Reshaping a nanobody against an ArsR-type protein

An aspartate on one of the target's helices sits at the center of this site, accepting hydrogen bonds from the nanobody's CDR2 loop. The target is an HTH arsR-type domain-containing protein from Candidatus Bipolaricaulota, possibly just one domain of it. All structures and binding changes here are computed, not measured.

Target: MTVEMDRASGYTSVVERGVMELAKACSALGNAERVRIISYLLARRGSHCGQIAGALGMSSSAFSYHLRLLEEAGLVKRNRNGRLHCLSLTPALEDLLSVGVRRTLAKEGTRWTRKSNAR

Starting nanobody: EVQLAESGGGLVEPGGSLRLSCAASGRTEGIGKMGWGRQAPGKQRELVATISYLGLTTYVDSVKGRFTISRDNAKNTVYLQMNSLKPEDTAVYYCNAILSRFGSGSLESWGQGTQVTVSS

Numbering is sequential along each chain, with no antibody scheme. The aspartate is target D95, held by nanobody S52 and the backbones of Y53 and L54. CDR3 lies along target L89 to E94. Mutations are always in the nanobody, and each mutant is compared with the parent, the best design so far.

Do T28V, L56I, I98T and S100H together strengthen binding? L56 rests on target G18, V19 and L22, and S100 touches target P91 and hydrogen-bonds to E94. T28 and I98 make no lasting contact.

Prediction: No, binding weakens. H100 keeps the hydrogen bond but leaves P91, while I56 reaches only G18. Isoleucine branches nearer the backbone than leucine, which may fit this helix face less well.

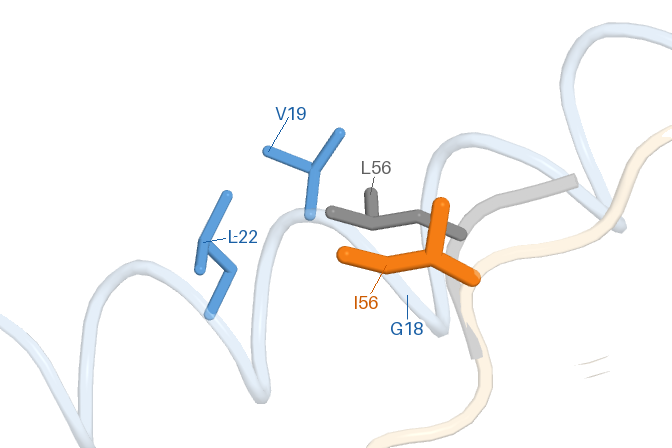
L56I beside target G18, V19 and L22, with the old side chain gray, the new one orange and target residues blue. Each close-up shows one of several predicted models, with close polar atoms joined by dashes; some don't hold up in repeat predictions, and the text doesn't count them.

Is the effect of L56R with G105I positive, negative or null? L56 covers target G18, V19 and L22, and G105 grazes target V99 and R103.

Prediction: Strongly negative, with no reliable binding pose. A charged arginine probably suits that nonpolar patch badly, though G105I may contribute.

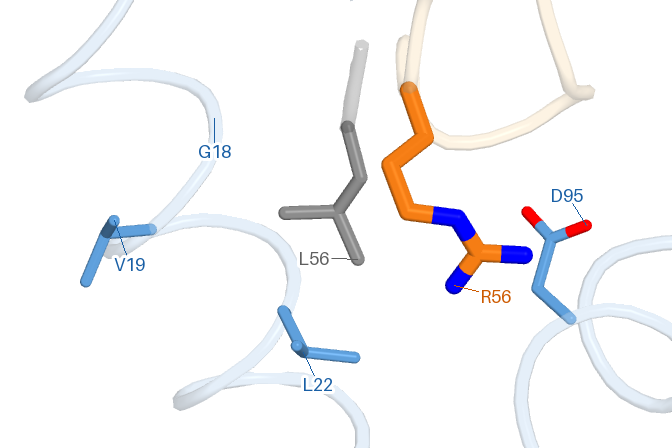
L56R with target G18, V19, L22 and D95.

Is the Y53I, S100Y mutant a poorer binder than the parent? Y53 lies across target T90, P91 and A92, and S100 meets target P91 and E94.

Prediction: Yes, much poorer, and its placement is uncertain. Losing a flat ring at 53 or crowding position 100 could each be responsible.

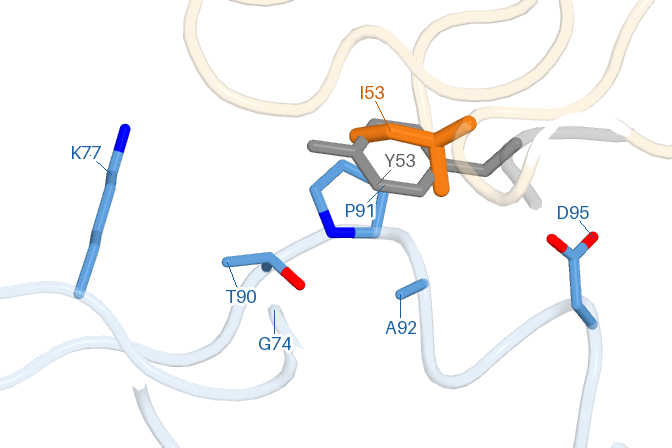
Y53I near target T90, P91, A92 and D95.

Does G32K with L54I bring stronger binding? G32 brushes target P91, and L54 nestles among target E21, L22, A92 and D95.

Prediction: No, binding weakens. I54 keeps those neighbors and K32 forms a salt bridge with target E94, but nanobody F102 loses target L89 and T90. The new charge pair may come at the expense of CDR3 packing.

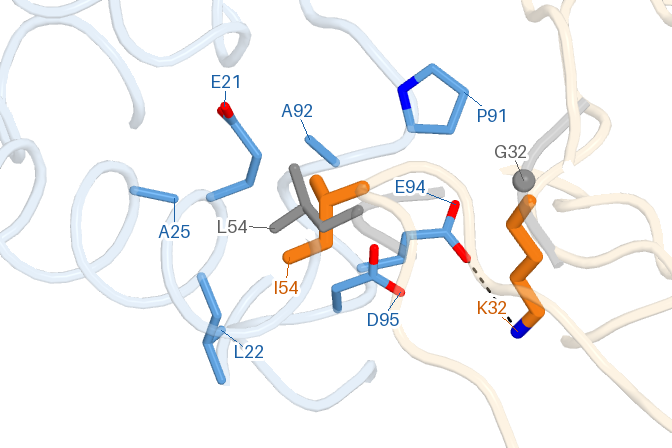
L54I and G32K with target E21, L22, A92, E94 and D95.

How does Y53I with L54Y affect affinity? The old side chains flank target A92, and both backbones bond to D95.

Prediction: Very negatively, and no dependable pose emerges. Tyrosine may be too large for the leucine's place, and the ring at 53 is gone too.

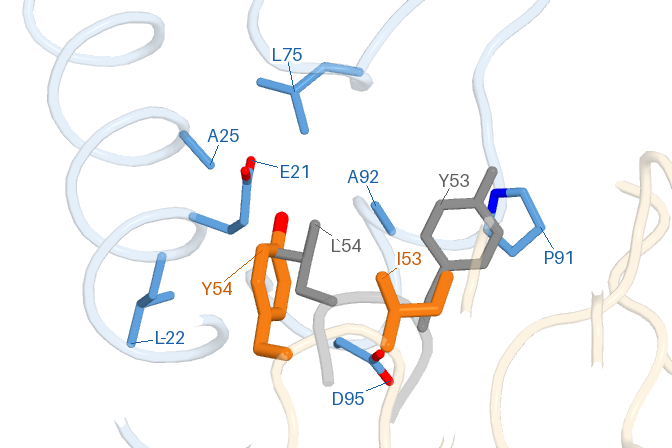
L54Y and Y53I around target E21, L22, P91, A92 and D95.

Is the L54V, F102L mutant a poorer binder? L54 touches target E21, L22, A92 and D95. Nanobody F102 lies against target R45, L89 and T90, its backbone bonded to target R102.

Prediction: Yes, poorer. V54 no longer reaches E21, and L102 shifts to target L42 and R102 without the backbone bond. Both smaller side chains probably fill their places less well.

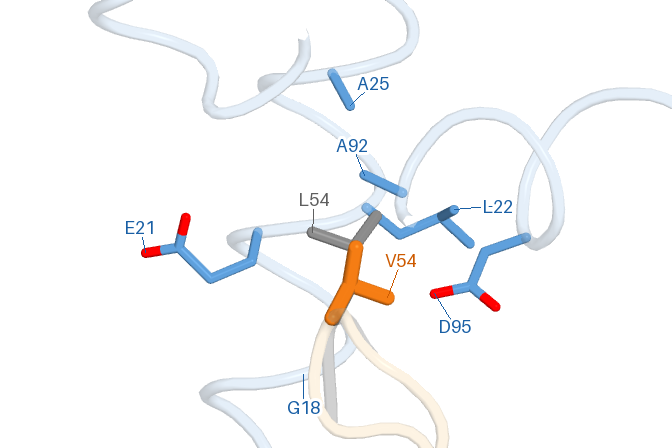
L54V with target E21, L22, A92 and D95.

Do G30N, L56I, S100H and S104G strengthen binding? L56 covers target G18, V19 and L22, and S100 meets target P91 and E94. G30 skims target P91, and S104 skims V99 and R103.

Prediction: No, binding weakens. I56 hardly reaches even G18, H100 leaves P91, and nanobody F102 loses target R45. L56I and S100H also appear in the first mutant, making them the likelier causes.

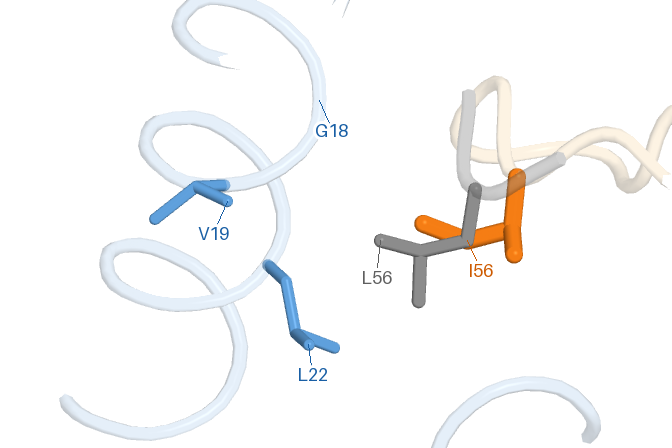
L56I facing target G18, V19 and L22.

Is the effect of Y53D with R101H positive, negative or null? Y53 covers target T90 to A92, and the R101 backbone bonds to target R45.

Prediction: Strongly negative, without a trustworthy pose. Aspartate removes the ring and brings negative charge near target D95, a plausible source of repulsion.

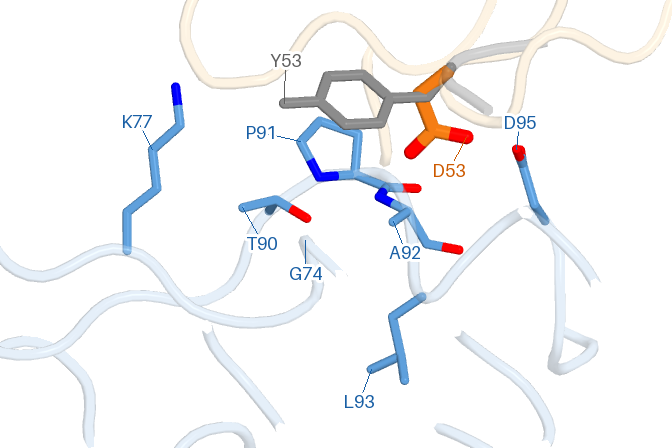
Y53D laid onto the parent's pose, near target T90, P91, A92 and D95.

Is the E29I, I31V mutant a poorer binder? Both CDR1 residues only graze target P91.

Prediction: No, it is a better binder and becomes the parent. Both still graze P91, and I29 also brushes target K77 and S88. Such faint contacts do not explain the gain.

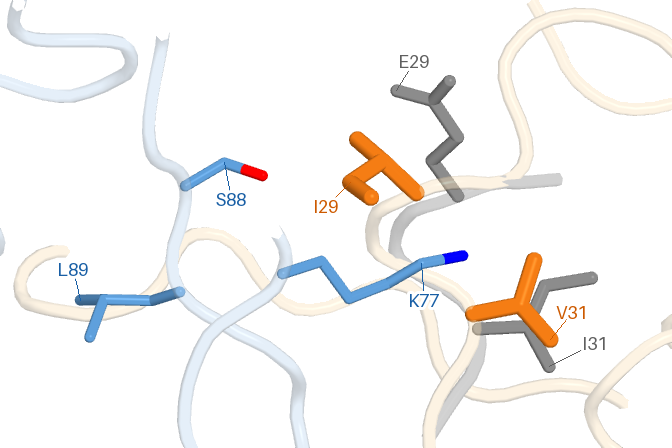
E29I and I31V near target K77, S88 and L89.

Does T28V with I29E bring stronger binding? T28 has no stable contact, and I29 lightly touches target K77, S88 and P91.

Prediction: No, binding roughly matches the parent, which is kept. V28 stays clear of the target, and E29 skims K77 and P91. Since glutamate returns at no evident cost, I31V may account for the earlier gain, unless T28V masks a loss.

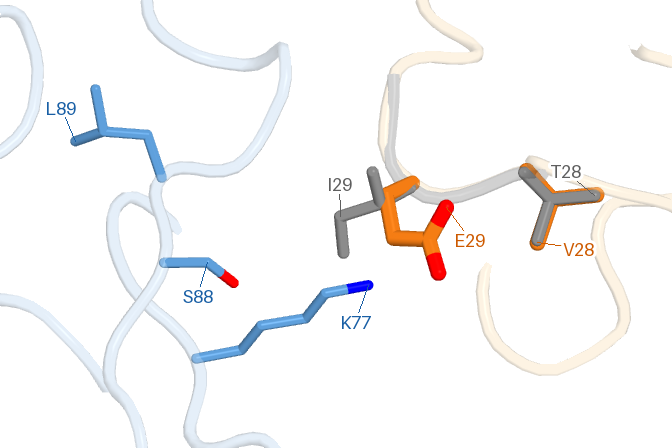
I29E and T28V near target K77, S88 and L89.

How does G32S with L56F affect affinity? G32 brushes target P91, and L56 rests on target G18, V19 and L22.

Prediction: Very negatively, with no convincing pose. Phenylalanine is nonpolar but may be too bulky here, or position 32 may need glycine's flexibility.

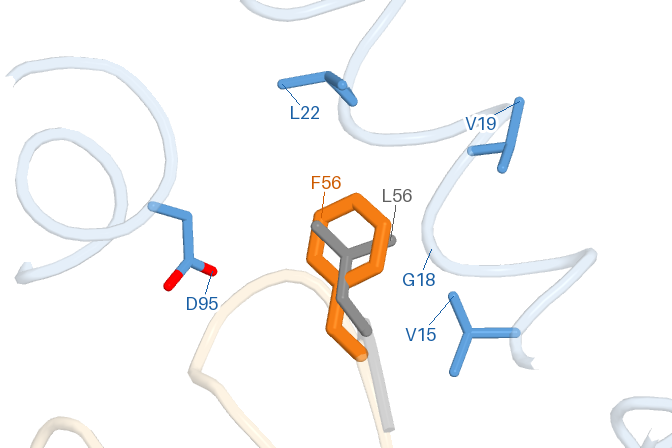
L56F with target V15, G18, V19 and L22.

Is the G30N, G103L mutant a poorer binder? G30 skims target P91, and nanobody G103 makes only glancing contact with target L42, R102 and R103.

Prediction: No, it is better, and both mutations carry forward. L103 settles against those three residues and target A106, and its backbone bonds to target R103. N30 remains peripheral, so the leucine is the likelier source.

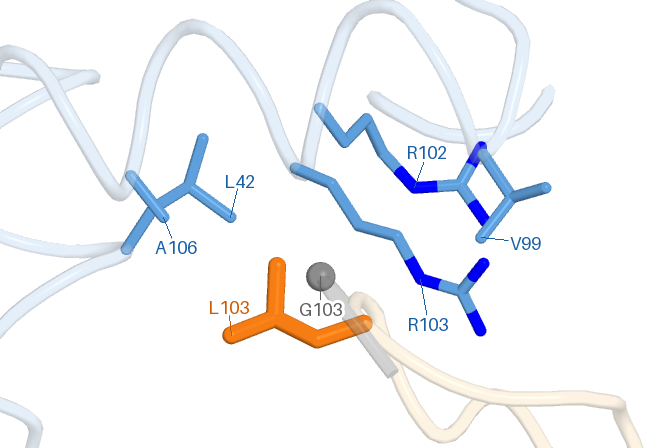
G103L among target L42, V99, R102, R103 and A106.

Does Y53F with L103D strengthen binding? Y53 covers target T90 to A92, and nanobody L103 leans on target L42, R102, R103 and A106.

Prediction: No, binding weakens. F53 keeps the tyrosine's contacts, while D103 gains a salt bridge to target R45 but loses L42 and R102. A charge may be costly in this partly nonpolar spot, though the missing hydroxyl at 53 could also matter.

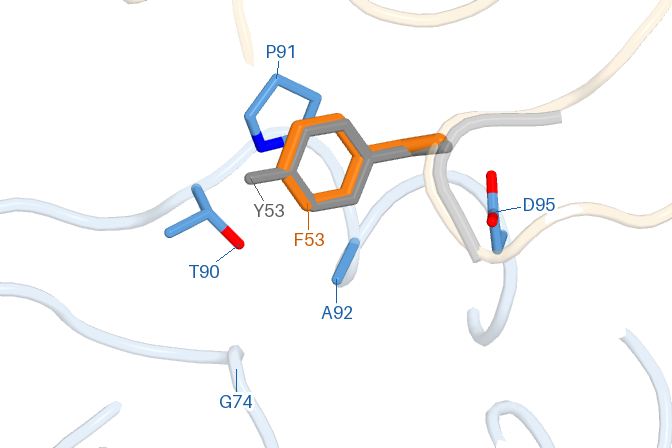
Y53F over target T90, P91, A92 and D95.

Is the effect of R101K with S104R positive, negative or null? The R101 backbone now bonds to target E94, and S104 grazes target V99 and R103.

Prediction: About null, so the parent stays. The contacts persist, probably because a backbone bond depends little on the side chain and position 104 lies at the rim.

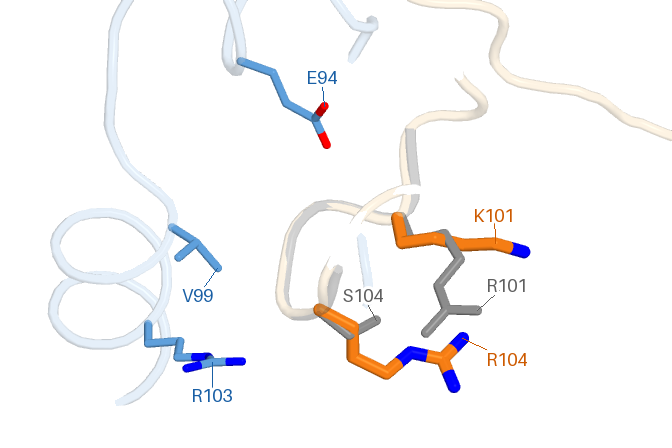
S104R and R101K with target E94, V99 and R103.

Is the L54W, S100D mutant a poorer binder? L54 sits among target E21, L22, A92 and D95, and S100 touches target P91 and hydrogen-bonds to E94.

Prediction: Yes, far poorer, with no reliable placement. Tryptophan probably overfills the leucine's place, and aspartate may repel E94.

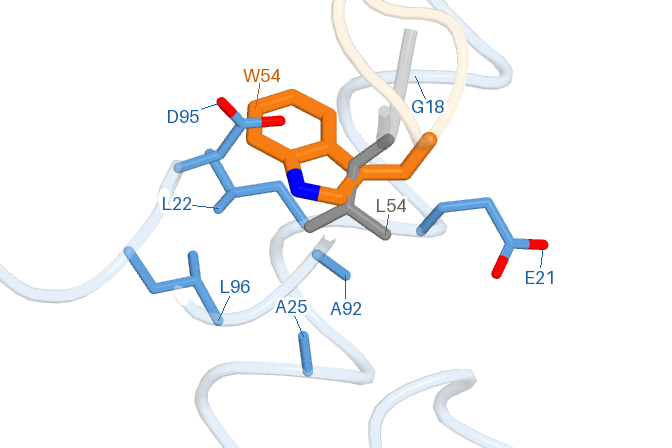
L54W among target E21, L22, A25, A92 and D95.

Do S52D, G55L, S100G and F102L strengthen binding? S52 bonds to target D95, G55 skims target G18, and S100 meets target P91 and E94. Nanobody F102 lies on target L89 and T90, with backbone bonds to E94 and R102.

Prediction: No, binding weakens greatly and the pose is uncertain. Replacing a hydrogen-bond donor with an acid beside D95 is one likely cause among the four.

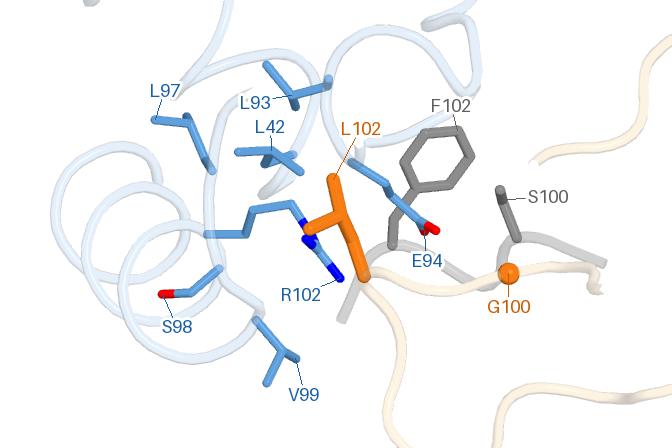
F102L and S100G laid onto the parent's pose, near target L42, E94 and R102.

How do S52T, S100L, F102M and L103M affect affinity? S52 and S100 bond to target D95 and E94, respectively. Nanobody F102 covers target L89 and T90, and L103 touches target L42, R102, R103 and A106.

Prediction: Very negatively. T52 and L100 lack the serines' hydrogen bonds, M102 loses T90 while gaining L42, and M103 leaves L42. The broken bond to D95 may matter most, but it is not tested alone.

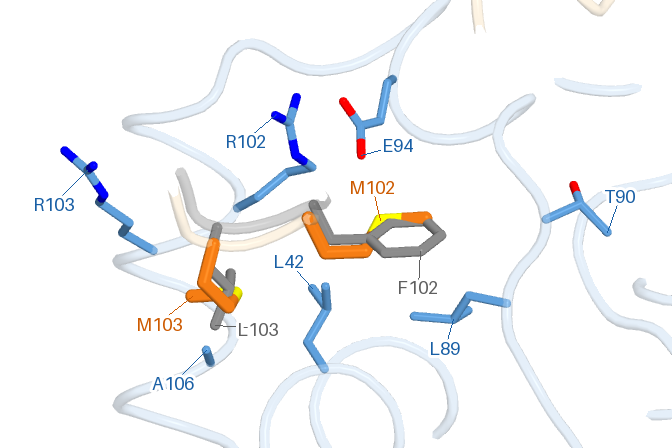
F102M and L103M with target L42, L89, T90, R102 and R103.

Is the S100A, L103V, G105E, S106D mutant a poorer binder? S100 touches target P91 and bonds to E94, and nanobody L103 contacts target L42, R102, R103 and A106. G105 has no lasting contact, and S106 grazes target E94.

Prediction: No, it is better and replaces the parent. A100 keeps its packing without the hydrogen bond. V103 retains only target R103, backbone bond included, E105 brushes that arginine, and D106 sits near the like-charged E94. These contacts do not explain the gain, though added negative charge may complement the nearby target arginines.

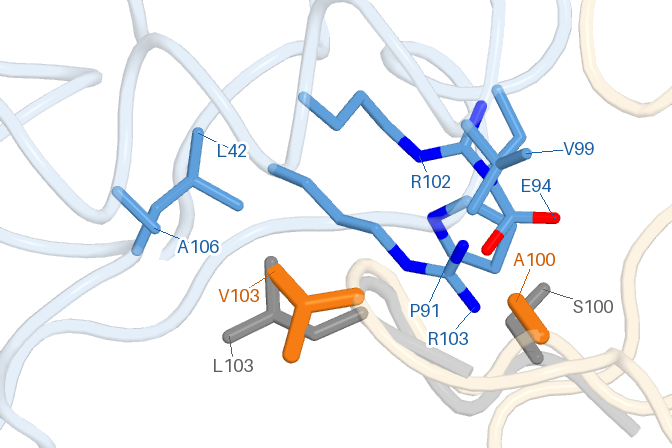
L103V and S100A with target P91, E94, R102 and R103.

This mutant is the best design overall, predicted to bind far better than the start. It carries E29I, G30N, I31V, S100A, G103V, G105E and S106D.

Final nanobody: EVQLAESGGGLVEPGGSLRLSCAASGRTINVGKMGWGRQAPGKQRELVATISYLGLTTYVDSVKGRFTISRDNAKNTVYLQMNSLKPEDTAVYYCNAILARFVSEDLESWGQGTQVTVSS

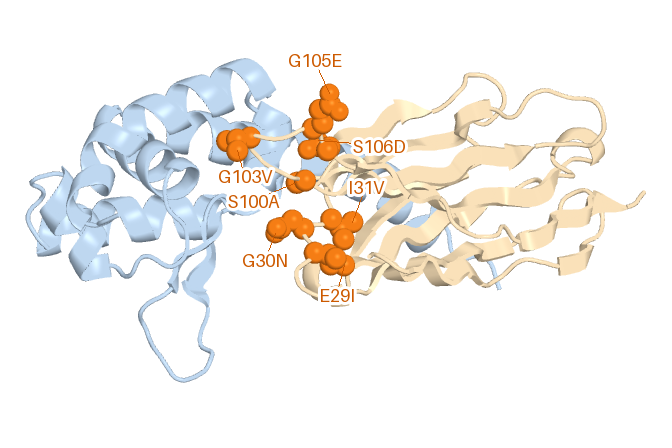
The whole final complex, with the target pale blue, the nanobody pale orange and side chains changed from the start as orange spheres.

What does this target want from a binder? The predictions favor an intact CDR2: serine at 52 to bond with target D95, tyrosine at 53 across target T90 to A92, and leucines at 54 and 56 against target L22. In CDR3 they favor serine or alanine at 100, phenylalanine at 102 over target L89 and T90, and leucine or valine at 103, with backbone bonds to target E94, R102 and R103. Nanobody positions 28, 29 and 104 appear tolerant.

They disfavor aromatics or side chains that branch near the backbone at 54 and 56, charge at 56, bulk at 100, replacing G32, and acids at 52, 53, 100 or 103. A new salt bridge does not appear to repay lost packing. Every mutant combines mutations, so these single-position preferences remain inferences.